The target was a TIGR00725 family protein, with this sequence: MRISVIGSGSELDASTAEDAEAVGRLLAERGHTVVCGGMGGVMKAVCRGASEAGGETIGILPVDDPSAANEWVSTPIATGMGHARNVLVPLNGEAVIAISGSGGTLSEIGFANVYDRPVAGLRTHDLPWIEAVATPSEAVDYVESSTES

The starting minibinder had this sequence: SRNRDIALAAIALGALLARMGLDDMPDDEILAFLAEIAKDERPRGFYEFYDLLMNDPGASVEEIRRAARRALEEAPSRSPAYQRLLRRLAAQ

Structure prediction before any mutation:
Amino acid sequence: MRISVIGSGSELDASTAEDAEAVGRLLAERGHTVVCGGMGGVMKAVCRGASEAGGETIGILPVDDPSAANEWVSTPIATGMGHARNVLVPLNGEAVIAISGSGGTLSEIGFANVYDRPVAGLRTHDLPWIEAVATPSEAVDYVESSTES
Amino acid sequence: SRNRDIALAAIALGALLARMGLDDMPDDEILAFLAEIAKDERPRGFYEFYDLLMNDPGASVEEIRRAARRALEEAPSRSPAYQRLLRRLAAQ
């Protein structure tokens, strides 16, 4: 499956970076493709975890230069859309894992609801449509079970 | 539905925060703002602010400041976190 991972593009604390890397690793080990915004922070950490586990990573970039993707993106997609690209991230996954939160993450969480994508939240917002989970393993388990119905 | 309204508000607020470089806004302030959507009675300034975001994609930072300041003036009975969010937007 394609699974969208969203979170802050800014500098992360160590525990958030470790969780994002573990989500990426688990998704790759279970045969899923990571979809993200392809930039820094959570996006870079999840792509690293997936890439080091031999998985594919798709980065949907806000800029018009595919070389702007973080080094762990296997398939960069330039859009040139700026912040308008945020809708494309949840659209191109069958489910969403949100790790931590920021303004850009908030819009992507909103779009996930609008387009009926299940959302697992790992130390993130307490919104009604987010399934709060405590671990990377629980996040991956939730998105797998929610998409098989 | 209530969740759909909250989701649409989250989209609009998220896009605004990204435009204004406020991506590190505290979660409790964001959630307090979204909780106002779920209430039966919402401040009038919120509707003006929401309408500006959703129906005027060319709104200037100054127009956004004015809408946020007006919403803040109508929010003295609302949570401190909601008021802090509006102050941040009004200061931009």
């Amino acid at each position: 499956m394609r699974i969208s991972v969203i979170g802050s593009g800014s500098e992360l604390d160590a525990s958030t970076a470790e969780d994002a890397e573990a989500v990426g690793r688990l998704l790759a080990e279970r045969g899923h493709t990571v979809v993200c915004g392809g930039m820094g922070g959570v996006m870079k950490a999840v792509c690293r975890g997936a890439s080091e586990a031999g998985g594919e990573t798709i980065g949907i970039l806000p800029v018009d230069d595919p070389s702007a993707a973080n080094e762990w993106v296997s398939t960069p997609i330039a859009t040139g859309m700026g912040h308008a690209r945020n809708v494309l991230v949840p659209l191109n996954g069958e489910a969403v894992i949100a790790i931590s939160g920021s303004g850009g993450t908030l819009s992507e969480i909103g779009f996930a609801n609008v387009y009926d994508r299940p959302v697992a939240g790992l130390r993130t917002h307490d919104l009604p449509w987010i399934e709060a989970v405590a671990t990377p393993s629980e996040a991956v388990d939730y998105v797998e079970s929610s998409t098989e119905s | 539905s209530r969740n759909r309204d909250i989701a649409l508000a989250a989209i609009a607020l998220g896009a605004l925060l990204a435009r204004m470089g406020l991506d590190d806004m505290p979660d409790d302030e964001i959630l307090a703002f979204l909780a106002e959507i779920a209430k039966d009675e919402r401040p009038r300034g919120f509707y003006e602010f929401y309408d500006l975001l959703m129906n005027d994609p060319g709104a200037s930072v100054e127009e956004i400041r004015r809408a946020a300041r007006r919403a803040l003036e109508e929010a003295p009975s609302r949570s401190p976190a909601y008021q802090r969010l509006l102050r941040r937007l009004a200061a931009q």

Every structure and every effect on binding described here came from a prediction model, not from a laboratory measurement.

## Mutant 1: A18Q

The computed result for A18Q was tighter binding to the target. The starting design could not be placed on the target with any confidence. With glutamine at this position in its first helix, the binder settled into place: Gln18 lay against the target's His83, Gly103 and Gly104 and formed a hydrogen bond with Asn86. The longer, polar side chain probably supplied an anchor that alanine's methyl group could not. This mutant became the running best.

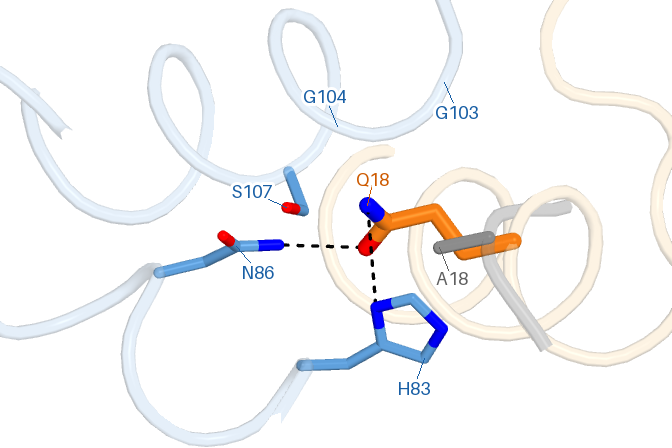
A18Q, with the old side chain in gray, the new one in orange, and the target's His83, Asn86, Gly103, Gly104 and Ser107 in blue. Dashes in these pictures mark polar contacts in a single prediction; the description keeps to bonds found in a majority of the models.

## Mutant 2: L31K

With L31K present, the binder's hold on the target was predicted to stay about the same. Leu31, in the binder's second helix, had rested against the target's His125 and Asp126. Lysine kept only the Asp126 contact, adding a salt bridge there. Elsewhere, binder Asn3 left target Pro128, and binder Asp23 lost its backbone hydrogen bond with target Gly103. These losses may have offset the new charge pair, and the substitution was not kept.

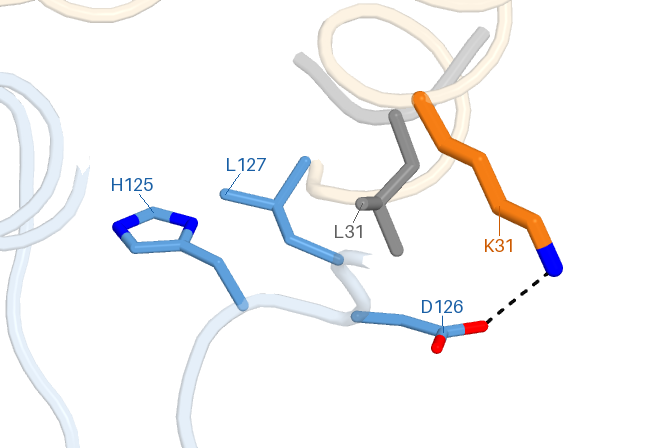
L31K beside the target's His125, Asp126 and Leu127.

## Mutant 3: A7T and R19T

The modeling suggested that A7T with R19T, versus the running best, greatly loosened binding. In the binder's first helix, Ala7 had nestled against the target's Gly110, Asn113 and Trp129, while Arg19 had no consistent partner. The mutant could no longer be placed reliably. Crowding by the branched threonine at position 7 was plausible, but this pair alone could not separate the two effects. Both were set aside.

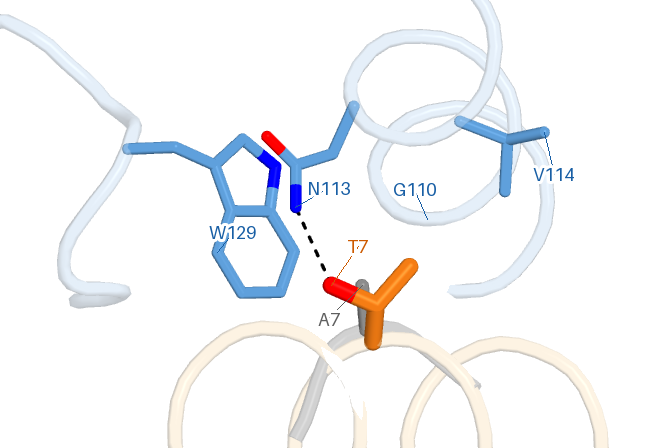
A7T among the target's Gly110, Asn113, Val114 and Trp129.

## Mutant 4: A10F

Against the target, the A10F variant was predicted to perform far worse than the running best. Ala10, in the binder's first helix, had sat against target Leu106. With phenylalanine, no dependable arrangement emerged. Although the neighbor was hydrophobic, there was probably too little room for an aromatic ring. Alanine stayed.

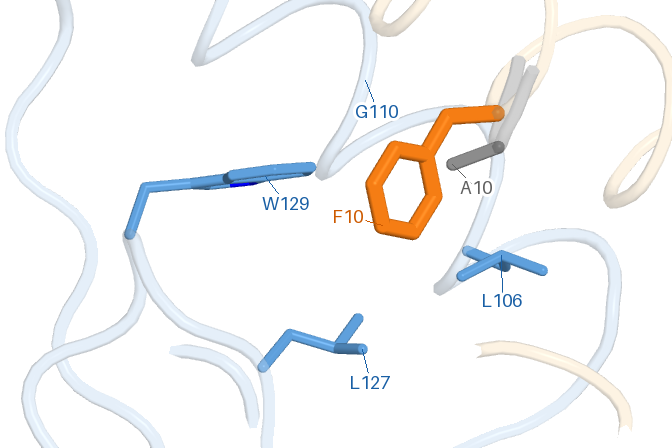
A10F near the target's Leu106, Gly110, Leu127 and Trp129.

## Mutant 5: A7T and A90I

Together, A7T and A90I severely compromised predicted affinity. Binder Ala90, in the fifth helix, had made no lasting contact, whereas Ala7 had fitted against the target's Gly110, Asn113 and Trp129. The binder's placement again became uncertain. Two mutants sharing A7T had now behaved alike, which cast suspicion on that substitution without isolating it. Neither change was carried forward.

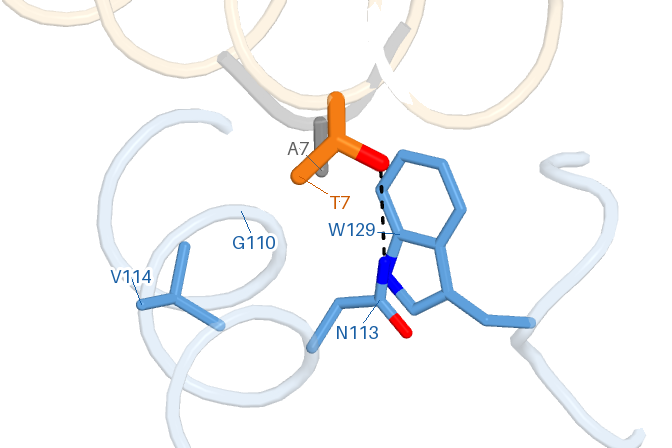
A7T facing the target's Gly110, Asn113, Val114 and Trp129.

## Mutant 6: D27E and L31Q

D27E with L31Q was a predicted gain for binding. In the binder's second helix, Asp27 had formed a hydrogen bond with target His125; glutamate, one carbon longer, kept that bond and also leaned against the histidine. Gln31 traded leucine's packing against target His125 and Asp126 for a hydrogen bond to the Asp126 backbone. Binder Asp23 lost its backbone bond to target Gly103.

Long polar side chains seemed to suit this target loop, although neither substitution could take the credit alone. Both joined A18Q in the running best.

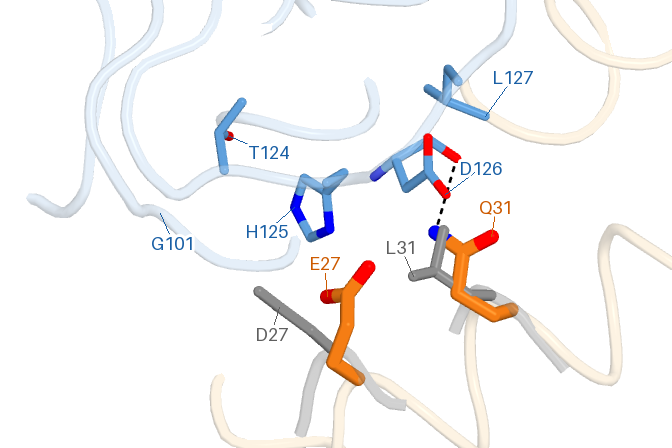
D27E and L31Q alongside the target's Gly101, Thr124, His125, Asp126 and Leu127.

## Mutant 7: Q18A and Q31L

For Q18A with Q31L, the computation gave much weaker binding. These reversions removed the binder side chains that had hydrogen-bonded to target Asn86 and the Asp126 backbone, along with Gln18's packing against target His83. No trustworthy placement remained. Only D27E now distinguished the sequence from the start, and it was apparently not enough. Both glutamines were retained.

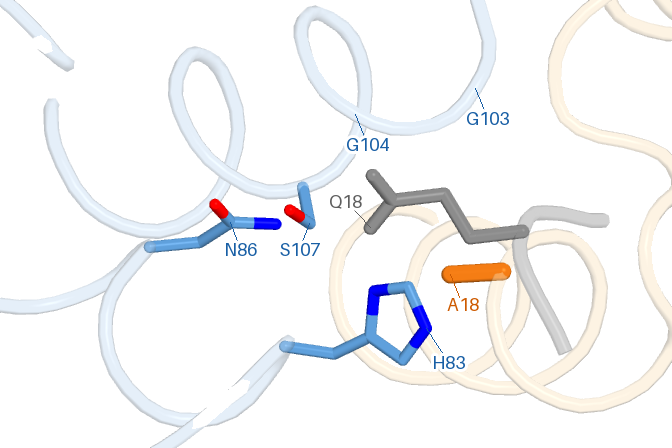
Q18A near the target's His83, Asn86, Gly103, Gly104 and Ser107.

## Mutant 8: A75S

With A75S in place, the binder's grip was expected to remain much as it was. Position 75 lay in a binder loop, where neither alanine nor serine consistently met the target, so the added hydroxyl presumably had nothing to offer the interface. The running best was unchanged.

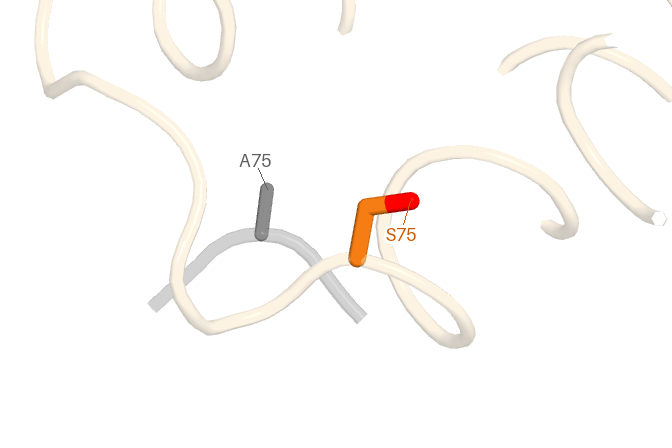
A75S, with no target residue close enough to be drawn.

## Mutant 9: L34K

The model indicated that L34K loosened binding sharply relative to the running best. Leu34, in the binder's second helix, had only grazed target Leu127, yet lysine left the binder without a reliable position. So faint a contact did not explain the loss. Perhaps leucine supported the binder's own fold, or the charge was costly in nonpolar surroundings. Leucine was kept.

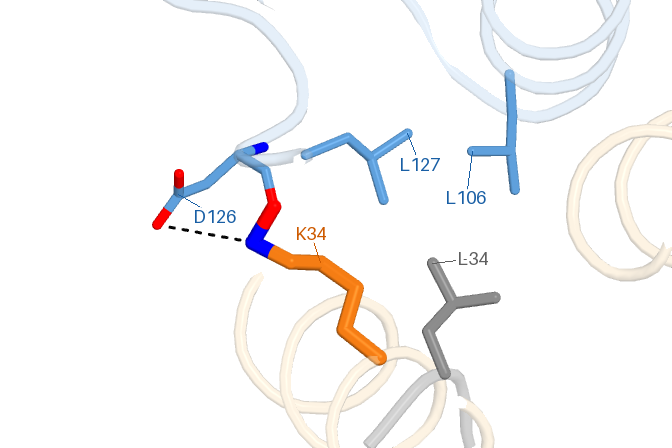
L34K near the target's Leu106, Asp126 and Leu127.

## Mutant 10: I11A and Q18A

The variant carrying I11A and Q18A performed worse than the running best in the prediction. In the binder's first helix, Ala11 still met the target's Gly110 and Phe111, as isoleucine had. Ala18 lost the hydrogen bond to target Asn86 and merely brushed His83, while binder Leu8 gained a contact with target Val114. The lost bond was a likely contributor, but the smaller hydrophobic surface at position 11 could also have mattered. Neither substitution was adopted.

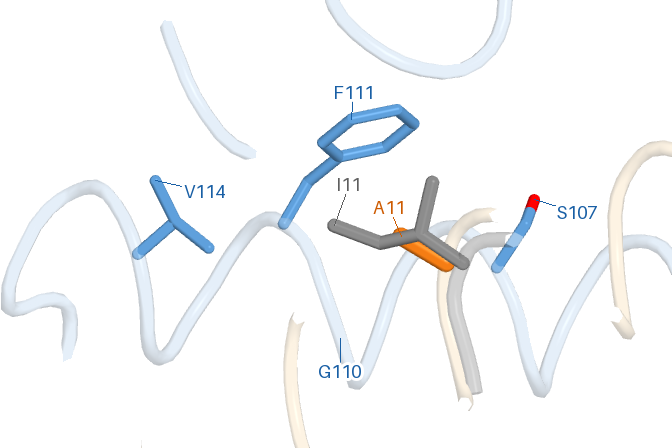
I11A beside the target's Ser107, Gly110, Phe111 and Val114.

## Mutant 11: R19T

The R19T substitution boosted predicted affinity for the target. Binder Arg19 had lacked a stable contact, and threonine only skimmed target His83, so the contacts did not readily explain the gain. A shorter, uncharged neighbor may have helped binder Gln18 settle. R19T entered the running best. Although the background had changed, this also strengthened the inference that A7T had been the trouble in their earlier pairing.

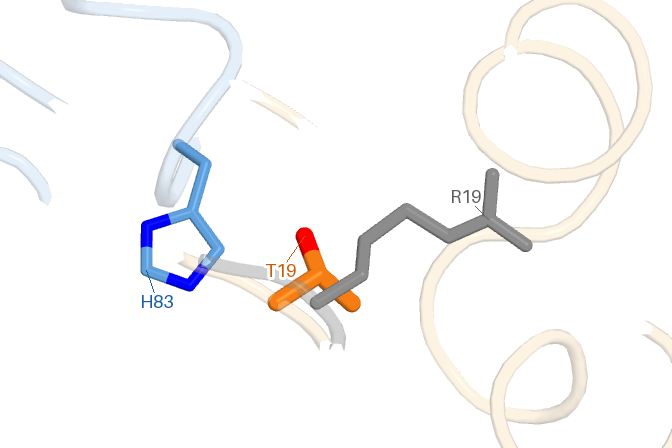
R19T next to the target's His83.

## Mutant 12: Q31D

Q31D was a large loss for modeled binding. Binder Gln31 had lain against target Asp126 and hydrogen-bonded to its backbone, whereas aspartate maintained no contact. It was probably too short for that bond, and its negative charge may have been repelled by Asp126. That reading fitted the earlier tolerance of neutral leucine and positive lysine here. Glutamine stayed.

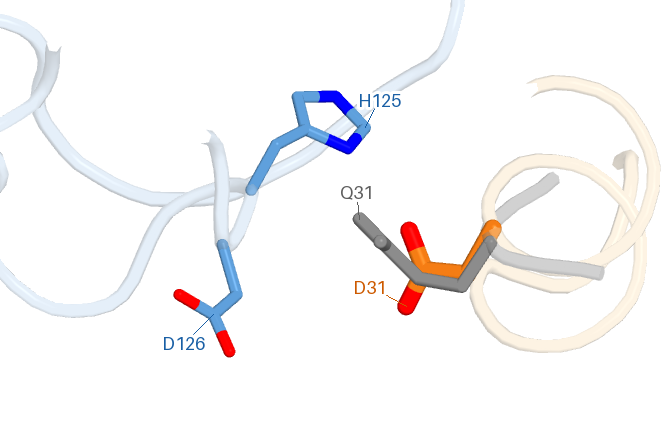
Q31D beside the target's His125 and Asp126.

## Mutant 13: A10V

The calculation for A10V gave far weaker binding. Where binder Ala10 had touched only target Leu106, valine also reached Gly110 and Leu127. However, binder Asn3 lost its packing against target Pro128, as did binder Gln31 against target Asp126. The extra bulk may have wedged the surfaces apart, making more local contact at the expense of the overall fit. Like phenylalanine, valine was rejected.

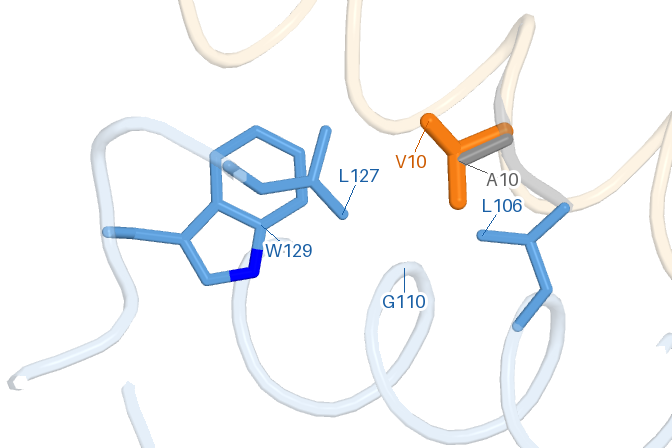
A10V among the target's Leu106, Gly110, Leu127 and Trp129.

## Mutant 14: L13Y

Once L13Y was present, the binder's hold was predicted to loosen greatly. Leu13, in the binder's first helix, had packed against target Leu106, but tyrosine made only glancing contact. Its flat ring and polar hydroxyl probably could not reproduce the fit between two leucines. The substitution was dropped.

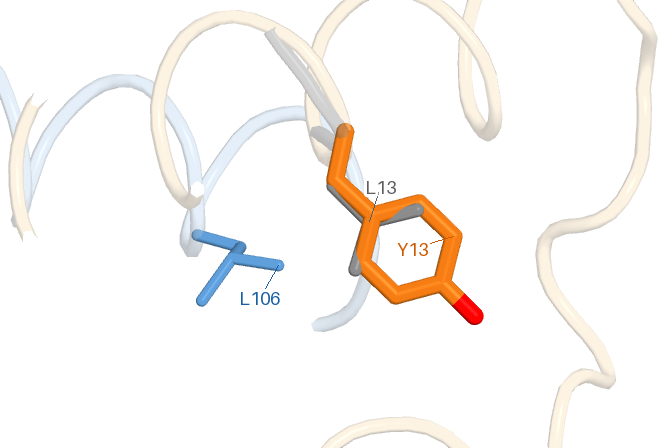
L13Y next to the target's Leu106.

## Mutant 15: A7F

The modeled complex suggested that A7F bound much more loosely than the running best. Binder Phe7 still met target Asn113 and Trp129, but exchanged alanine's contact with Gly110 for one with Val114. Binder Asn3 came away from target Pro128 and Trp129, and binder Arg4 lost its hydrogen bond to the Asn113 backbone. The ring seemed to pry the start of the helix off the target, and it was not kept.

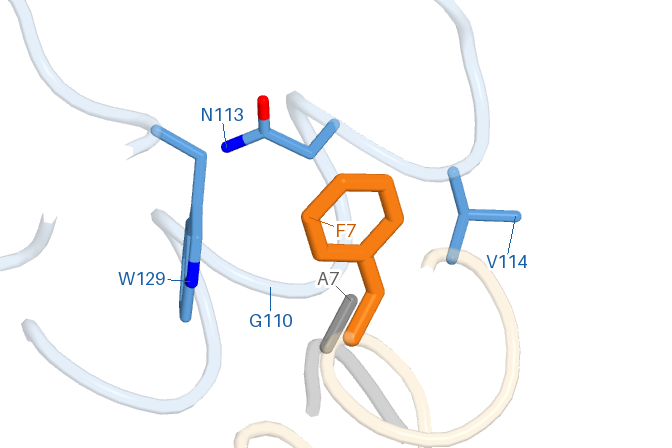
A7F beside the target's Gly110, Asn113, Val114 and Trp129.

## Mutant 16: A7I

Against the target, the A7I variant was computed to perform far worse than the running best. Binder Ile7 retained contact with target Asn113 and Trp129 but lost Gly110, and binder Asn3 and Arg4 gave up the same contacts as with phenylalanine. Every mutant with a larger residue here, whether polar, aromatic or aliphatic, had fared badly, pointing to a shortage of space. Alanine remained.

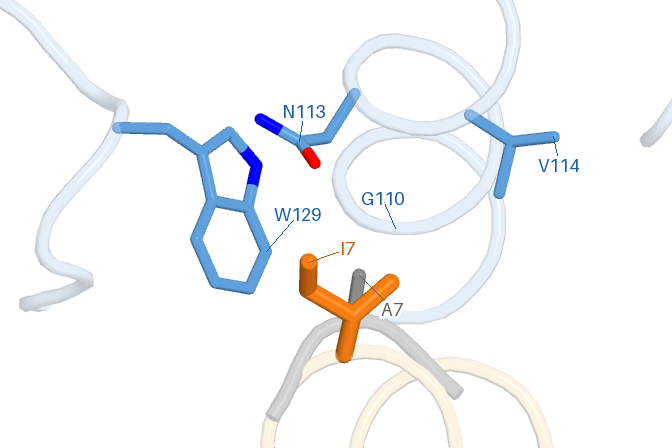
A7I near the target's Gly110, Asn113, Val114 and Trp129.

## What the predictions favored

The overall best design was mutant 11, which carried A18Q, R19T, D27E and L31Q. It had a confidently modeled interface and was predicted to bind far better than the start.

Its sequence was: SRNRDIALAAIALGALLQTMGLDDMPEDEIQAFLAEIAKDERPRGFYEFYDLLMNDPGASVEEIRRAARRALEEAPSRSPAYQRLLRRLAAQ

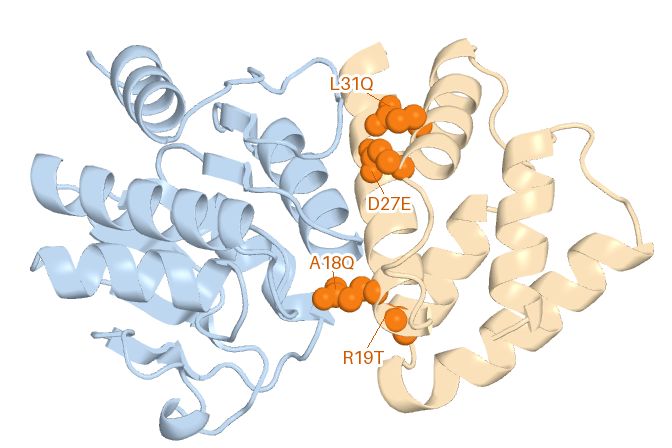
The whole final complex, with the target in pale blue, the binder in pale orange, and the side chains that differ from the start as orange spheres.

The predictions favored a binder whose first helix lay close against the target. That meant small alanines at binder positions 7 and 10, facing target Gly110 and Leu106, and leucine at 13, also against Leu106. Glutamine at 18 supplied hydrogen bonds to target His83 and Asn86, with threonine preferred to arginine beside it. Binder Ile6, Ile11 and Leu17 added hydrophobic packing, Asn3 and Asp23 contacted target loops, and Arg4 formed a salt bridge with target Asp116, although none of these was tested alone.

On the binder's second helix, the predictions favored the long polar pair Glu27 and Gln31, reaching target His125 and the Asp126 backbone, with leucine retained at 34. They argued against extra bulk at binder positions 7 and 10, tyrosine at 13, alanine at 18, aspartate at 31 and lysine at 34.